Mutating an antibody Fv against SdhE

The target was the FAD assembly factor SdhE from Gammaproteobacteria: MDSIKRARLGWRCRRGMRELDVLLMRYMDRDYERADAAEQAAFETLLDFQDPEILDLLTGRLTAQDVRLQDVVERLLSND

The starting Fv, numbered sequentially along each chain (H: heavy, L: light, target residues unprefixed), was: VH: EVQLVESGGGLVQPGGSLRLSCAASGFTISDDSIHWVRQAPGKGLEWVAAIRPLVNLRYYADSVKGRFTISADTSKNTAYLQMNSLRAEDTAVYYCSRSNKYRPFYVWGQGTLVTVSS VL: DIQMTQSPSSLSASVGDRVTITCRASQDIYDNLAWYQQKPGKAPKLLIYSASSLQSGVPSRFSGSRSGTDFTLTISSLQPEDFATYYCQQAYSFPFTFGQGTKVEIK

Here is the predicted structure of the unmutated complex.
């Protein structure tokens, strides 16, 4: 992955909240490069959301109807 | 220039319905989230509802849940607030506002007055 | 829900005064706090976001700071156009909530 793109995505993952920063950066480290283009695009879309929107998706208070966005949420929550 | 213009306010009896519109210009409403915030006469600000049109995520304050529906028509670049079963305590100026991941409520419309009275 | 407790509810000040307004969150919200100015008959206007970041076009006499769950809006030298009502708002979790407002009036 291009180092400029990696740095820009890393900056977008840093929200200033420990809960979100850990999960978003873990996705970058573990999952992003292995994901297909549609899942990568869905992750990048998620990074444009407000923090409470991401929190509600992660806590299950909301479920995304978009399959690719829901796949990203499930990946973010997985400890494997 | 980025702009939001509300319309559809007016006088309605308790139990009645109104539909508010929030017309956006200078940006595409799918880019961000659109919120409704209301202010009762002489009172403070209360968040009411939000929509993220790109993925149709919708959020409501408990006080309006089940009675109000937020929606968006991206072809008209407009968000809507359908208000049913209106109560006197819903009387307020209703603002629509634009938020992104960095800045909450950084663009506001002028507001539209809703009066619920017998 | 996160309660935002704003103080004082009103204050009187003269042009040139240093004015401070405080807002306390009922739980940790990190830097997810915004400040708004509202003049009678007008929509609110964003002043400060992320606790301390100045919105574009807002004069540098406005500043925001955070200590834990306590947030402060400071106007370093009050101007005639600054007589208004000020609100804090948490942007950490839904439902978004506002402080009750602080009215800044001419002494």
């Amino acid at each position: 992955m291009d180092s400029i793109k990696r740095a820009r995505l890393g900056w977008r993952c840093r929200r200033g909240m420990r809960e979100l920063d850990v999960l978003l950066m873990r996705y970058m480290d573990r999952d992003y490069e292995r994901a297909d283009a549609a899942e990568q695009a869905a992750f990048e879309t998620l990074l444009d959301f407000q923090d409470p929107e991401i929190l509600d998706l992660l806590t299950g208070r909301l479920t995304a109807q978009d399959v690719r966005l829901q796949d990203v949420v499930e990946r973010l929550l997985s400890n494997d | 220039e980025v702009q939001l213009v509300e319309s559809g306010g007016g006088l309605v009896q308790p139990g009645g319905s109104l539909r508010l519109s929030c017309a956006a210009s200078g940006f595409t409403i799918s880019d961000d989230s659109i919120h409704w915030v209301r202010q009762a006469p002489g009172k403070g600000l209360e968040w009411v509802a939000a929509i993220r049109p790109l993925v149709n995520l919708r959020y409501y304050a408990d006080s309006v849940k089940g009675r109000f529906t937020i929606s968006a028509d991206t072809s008209k670049n407009t968000a809507y607030l359908q208000m049913n079963s209106l109560r006197a305590e819903d009387t307020a100026v209703y603002y629509c506002s634009r938020s992104n991941k960095y800045r909450p409520f950084y663009v506001w419309g002028q507001g539209t007055l809703v009066t619920v009275s017998s | 829900d996160i309660q935002m407790t704003q103080s004082p509810s009103s204050l009187s000040a003269s042009v040139g005064d240093r004015v401070t307004i405080t807002c306390r969150a009922s739980q940790d919200i990190y830097d997810n706090l915004a400040w708004y100015q509202q003049k009678p008959g007008k929509a609110p206007k964003l002043l400060i976001y992320s606790a301390s970041s100045l919105q574009s076009g807002v004069p540098s006499r406005f500043s925001g700071s955070r200590s834990g769950t306590d947030f402060t809006l400071t106007i370093s030298s009050l101007q005639p156009e600054d007589f208004a009502t000020y609100y804090c708002q948490q942007a950490y979790s839904f439902p978004f909530t506002f402080g009750q407002g602080t009215k800044v009036e001419i002494k």

All structures and outcomes here were predicted by computation, and none was measured at the bench.

Round 1 tested L:Tyr30Trp, and the predicted binding verdict was neutral. In CDR-L1, the tyrosine had rested against Met17 in a target loop, whereas the tryptophan lay against neighbouring Gly16. The larger ring apparently traded one contact for another, and the starting design remained the parent.

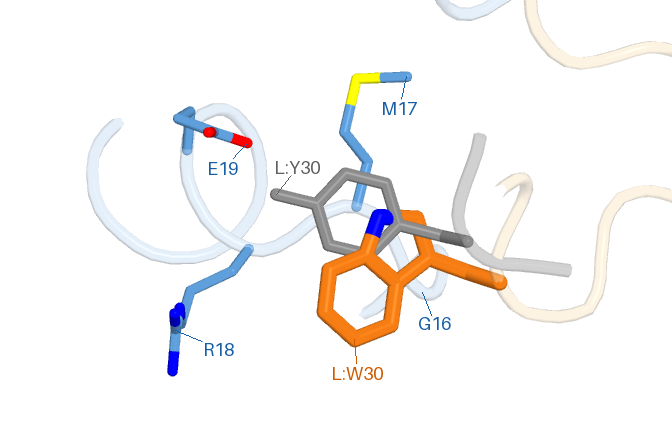
L:Tyr30Trp near target Gly16, Met17, Arg18 and Glu19, with the old side chain gray, the new one orange and target residues blue. Dashes in these pictures mark polar contacts in a single prediction; a bond that most other predictions lack is treated as absent in the text.

Round 2 combined H:Ser33Phe with L:Ser93Glu. Modelled engagement of the target waned sharply. H:Ser33 in CDR-H1 had hydrogen-bonded to Gln50, and L:Ser93 in CDR-L3 had only grazed Pro52. The variant could not be placed reliably on the target. Phenylalanine could not have kept that hydrogen bond, and glutamate may have been unwelcome near the acidic Asp51 and Glu53, but the two effects were not separated. Both mutations were dropped.

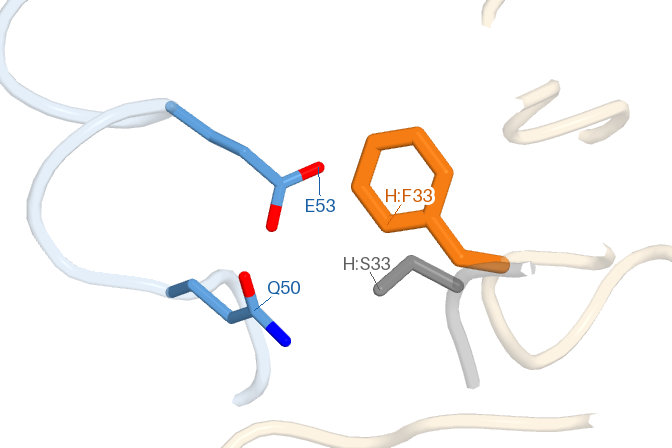
H:Ser33Phe with target Gln50 and Glu53.

In round 3, with L:Tyr92His, predicted binding went up. The CDR-L3 tyrosine had packed against Met17, while the smaller, more polar histidine only brushed Met17 and Pro52. These lighter contacts did not explain the gain. The variant became the parent.

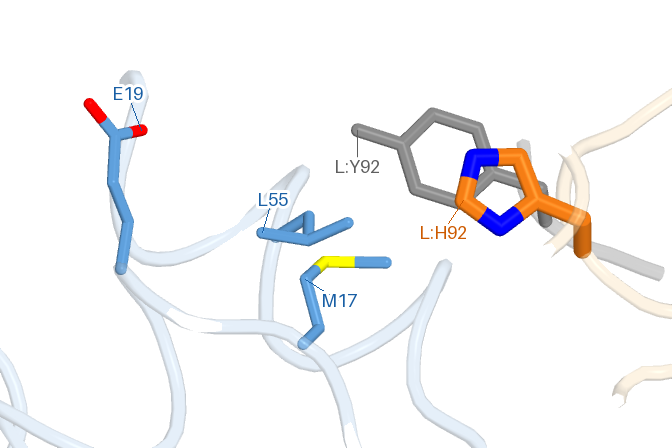
L:Tyr92His with target Met17, Glu19 and Leu55.

Round 4's H:Leu57Arg variant, modelled with the target, seemed a far weaker binder. The CDR-H2 leucine had lain against Glu53 and Leu62, and with arginine no convincing complex emerged. Although Glu53 offered an opposite charge, a long, charged side chain probably fitted poorly beside hydrophobic Leu62. The parent was kept.

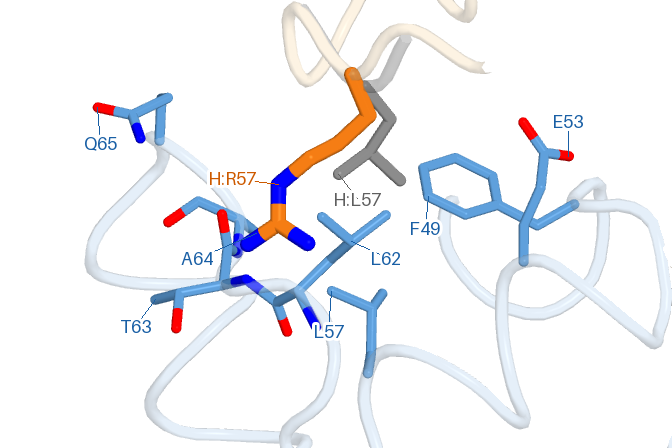
H:Leu57Arg, laid onto the parent's pose, with target residues including Phe49, Glu53, Leu57 and Leu62.

For L:Ala91Val in round 5, the computed verdict was favorable. The CDR-L3 alanine had made no consistent contact with the target, and valine just reached Gln50. So slight a touch hardly explained the result, though the branched side chain may have filled space or steadied the loop. It was carried forward.

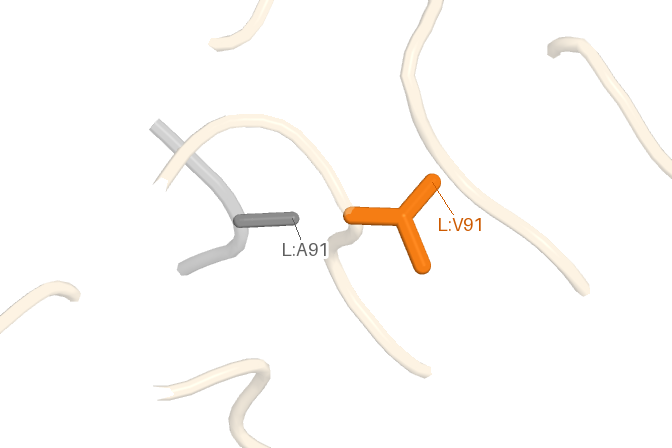
L:Ala91Val, with no target residue near enough to be drawn.

Round 6 paired H:Val55Tyr with L:Phe96Tyr, and predicted engagement fell steeply. H:Val55 in CDR-H2 had nestled against Phe49 and Ala64, and L:Phe96 in CDR-L3 against Gln50 and Pro52. The variant had no dependable binding pose. Replacing a compact valine with an aromatic ring was the larger change and may have crowded that nonpolar patch, but this round could not assign the blame. Neither mutation was kept.

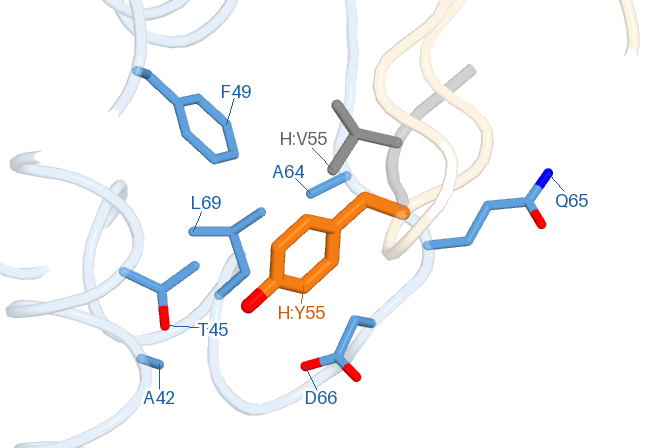
H:Val55Tyr with target residues including Thr45, Phe49, Ala64 and Leu69.

With H:Lys101Arg and L:Ser52Thr in round 7, expected binding went down. The CDR-H3 lysine had formed a salt bridge with Asp51 and a backbone-to-backbone hydrogen bond with Asp48, packing against Asp48 and the like-charged Arg15. Arginine kept the bridge, stayed close to Arg15 and bonded to its backbone, but packed against Asp51 and lost hold of Asp48. Elsewhere, H:Tyr59 gained contact with Leu62, H:Val55 left Ala64, and H:Tyr102 lost its bond to the Arg12 backbone. L:52 in CDR-L2 had no steady target contact as either residue. The parent stood.

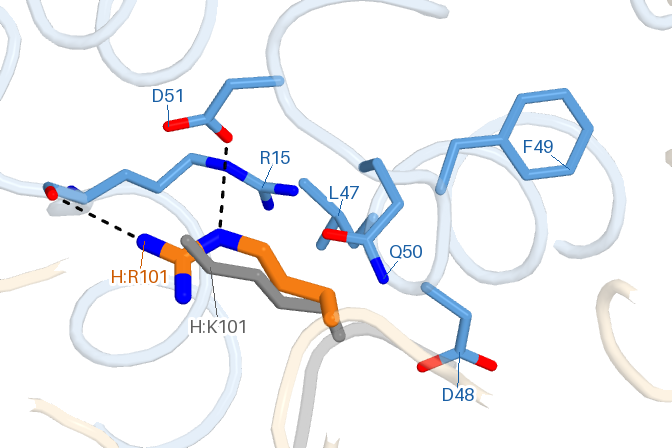
H:Lys101Arg with target residues including Arg15, Asp48 and Asp51.

Round 8 took H:Lys101Arg alone, and the modelled variant again appeared a weaker binder, so the light-chain mutation was not needed for a loss. This time arginine reproduced the lysine's contacts with Arg15, Asp48 and Asp51, leaving no lost interaction to account for the result. Its bulkier charged group may have been harder to accommodate beside Arg15. Lysine stayed.

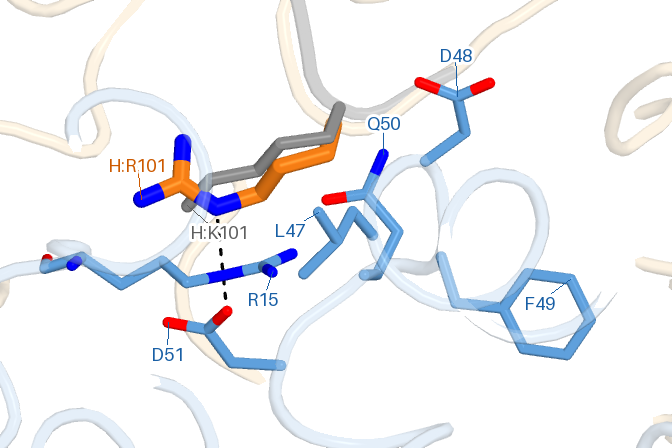
H:Lys101Arg with target Arg15 and the stretch from Leu47 to Asp51.

Round 9 introduced H:Leu57Ala and H:Arg58Lys, and the predicted verdict was favorable. H:Leu57 had touched the target's Glu53, Leu57 and Leu62, and alanine retained only Leu62. H:58 made no stable contact before or after, and H:Tyr59 stopped packing against Asp56. Together with round 4, this suggested that a small nonpolar residue let CDR-H2 settle more comfortably, although neither mutation was isolated. Both entered the parent.

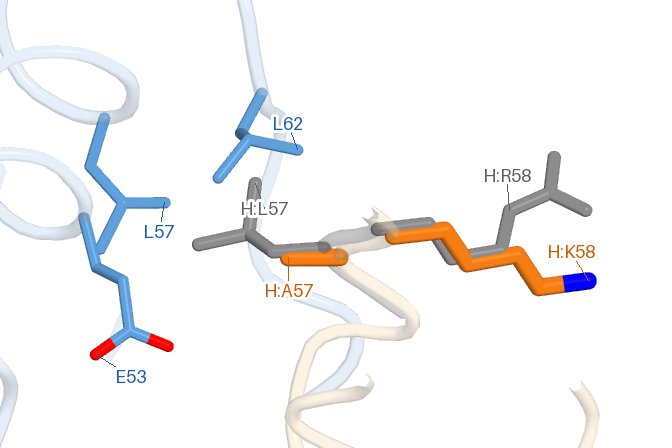
H:Leu57Ala and H:Arg58Lys with target Glu53, Leu57 and Leu62.

Round 10 applied H:Lys101Arg to the new parent, and computed engagement waned. Arginine preserved the lysine's contacts and added a hydrogen bond to the Arg15 backbone. However, packing was lost between H:Asn100 and Asp48, L:Phe94 and Glu53, and L:Phe96 and Pro52. The larger side chain may have unsettled the surrounding interface, and it was discarded.

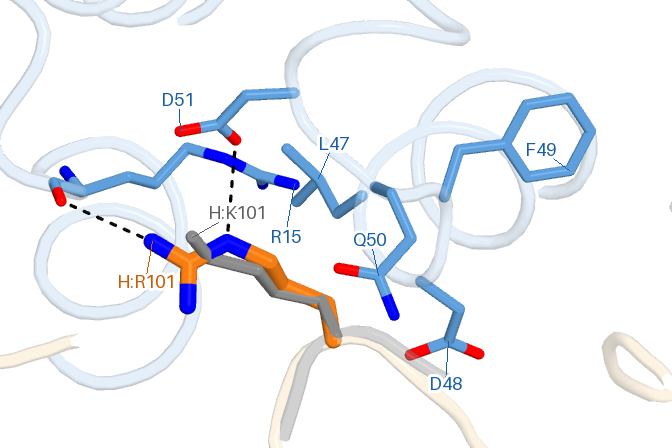
H:Lys101Arg with target residues including Arg15, Asp48, Gln50 and Asp51.

In round 11, with H:Tyr106Asp and L:Phe96Gln, predicted binding went up. H:106 in CDR-H3 had no lasting target contact in either form. At L:96, the ring's packing against Gln50 and Pro52 gave way to a hydrogen bond with Gln50, a natural pairing of two amides. L:Asn32 also gained a hydrogen bond to Asp51, while H:Arg52 and H:Tyr59 stopped packing against Glu53 and H:Asn100 lost a backbone bond to Gln50. The new polar contacts plausibly outweighed the losses, but the credit belonged to the pair of mutations. Both were adopted.

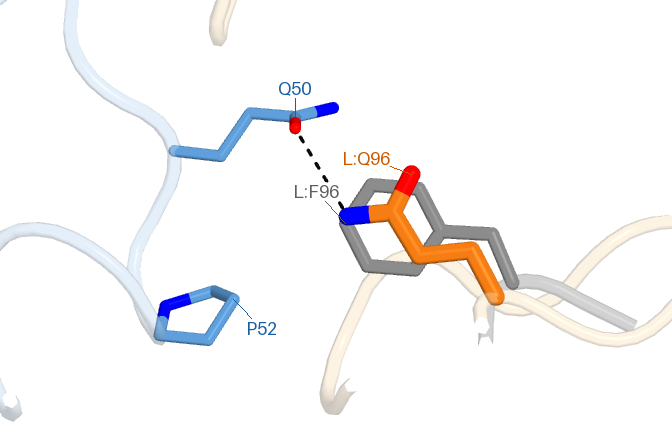
L:Phe96Gln with target Gln50 and Pro52.

Round 12's H:Tyr59Leu variant looked a much weaker binder in the model. The CDR-H2 tyrosine had hydrogen-bonded to Asp56 on a target helix, and with leucine no trustworthy pose was found. Leucine had neither the hydroxyl nor the reach to serve that carboxylate, which likely cost the loop an anchor. Tyrosine was retained.

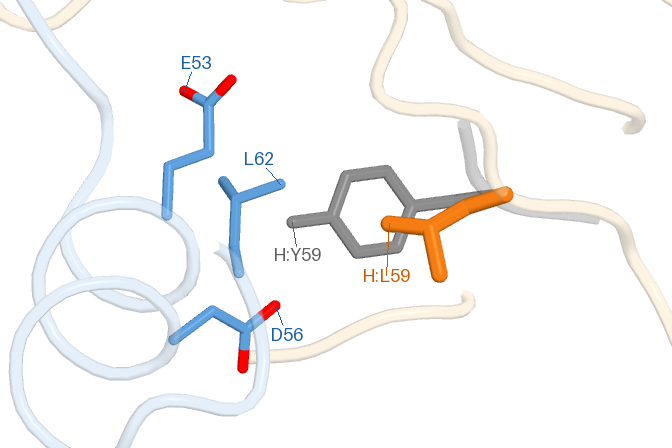
H:Tyr59Leu, superimposed on the parent's pose, with target Glu53, Asp56 and Leu62.

Round 13 made two reversions, H:Ala57Leu and L:Gln96Phe, and the computed verdict was unfavorable. Leucine added Glu53 to alanine's contact with Leu62, phenylalanine exchanged the Gln50 hydrogen bond for packing on Gln50 and Pro52, and H:Tyr59 packed against Asp56 again. The extra packing did not pay off, hinting that at least one of H:Ala57 and L:Gln96 had been useful. The parent was unchanged.

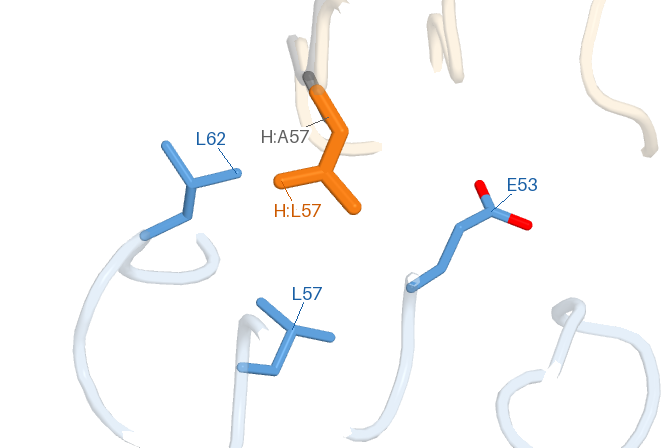
H:Ala57Leu with target Glu53, Leu57 and Leu62.

With L:Gln96Tyr in round 14, predicted engagement persisted about unchanged. Tyrosine packed against Gln50 and Pro52 in place of glutamine's hydrogen bond. H:Ser33 bonded to Gln50, and H:Arg52 and H:Tyr59 regained packing on Glu53, while L:Asn32 lost Asp51 and L:Phe94 lost Glu53. These shifts seemed to cancel, and glutamine stayed. Tolerance of tyrosine here, albeit in a later parent, pointed to H:Val55Tyr as the likelier problem in round 6.

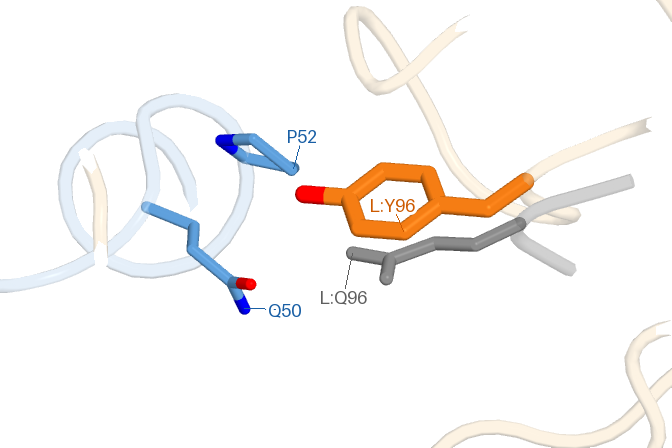
L:Gln96Tyr with target Gln50 and Pro52.

In round 15, with L:Gln96Ile, modelled binding went down. The hydrogen bond to Gln50 vanished and isoleucine found no steady contact, although H:Asn100 recovered its backbone bond to Gln50. Isoleucine apparently offered neither an amide's bonding nor a ring's reach, and it was not kept.

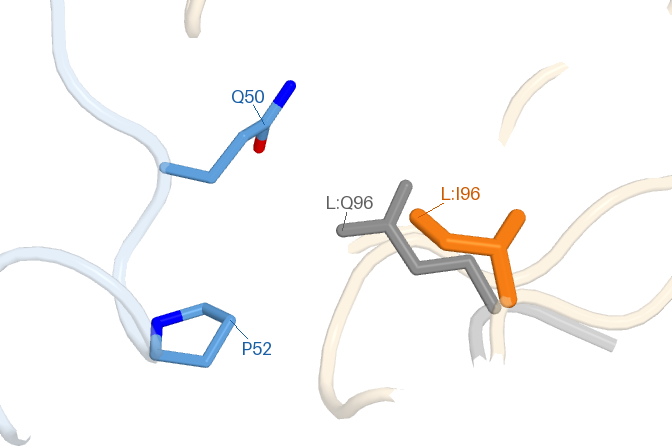
L:Gln96Ile with target Gln50 and Pro52.

The best design was the round 11 parent, carrying H:Leu57Ala, H:Arg58Lys, H:Tyr106Asp, L:Ala91Val, L:Tyr92His and L:Phe96Gln. It had a confidently modelled interface and was predicted to bind far better than the start: VH: EVQLVESGGGLVQPGGSLRLSCAASGFTISDDSIHWVRQAPGKGLEWVAAIRPLVNAKYYADSVKGRFTISADTSKNTAYLQMNSLRAEDTAVYYCSRSNKYRPFDVWGQGTLVTVSS VL: DIQMTQSPSSLSASVGDRVTITCRASQDIYDNLAWYQQKPGKAPKLLIYSASSLQSGVPSRFSGSRSGTDFTLTISSLQPEDFATYYCQQVHSFPQTFGQGTKVEIK

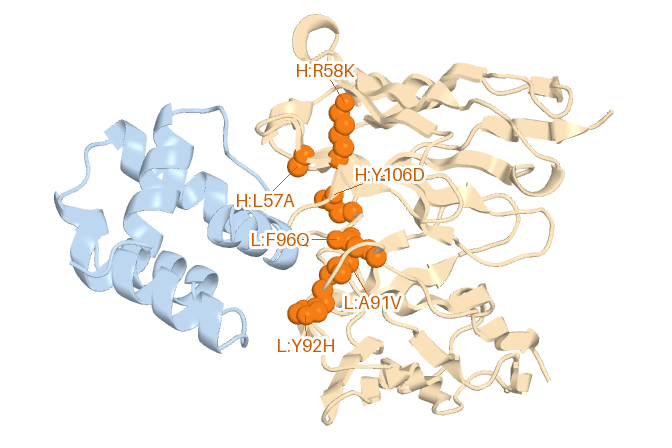
The whole final complex, with the target pale blue, the binder pale orange and side chains differing from the start as orange spheres.

Overall, the predictions favored polar partners along the target's Asp48 to Asp56 stretch. Gln50 hydrogen-bonded to H:Ser99 and L:Gln96, Asp51 paired with H:Lys101 and L:Asn32, Glu53 formed a salt bridge with H:Arg52, and Asp56 bonded to H:Tyr59. Nonpolar side chains complemented these, with H:Leu54 and H:Val55 on Phe49, H:Ala57 on Leu62, and L:Phe94 on Pro52. H:Tyr102 bonded to Arg12 and Arg15, while L:Tyr30 and L:His92 covered Met17. Of the variants tried, the models preferred lysine at H:101, tyrosine at H:59, glutamine or tyrosine at L:96, and probably compact residues at H:55 and H:57. They disfavored arginine at H:57 or H:101, leucine at H:59 and isoleucine at L:96. Aromatic rings at H:33 and H:55 also looked risky, though each was tested only alongside another mutation.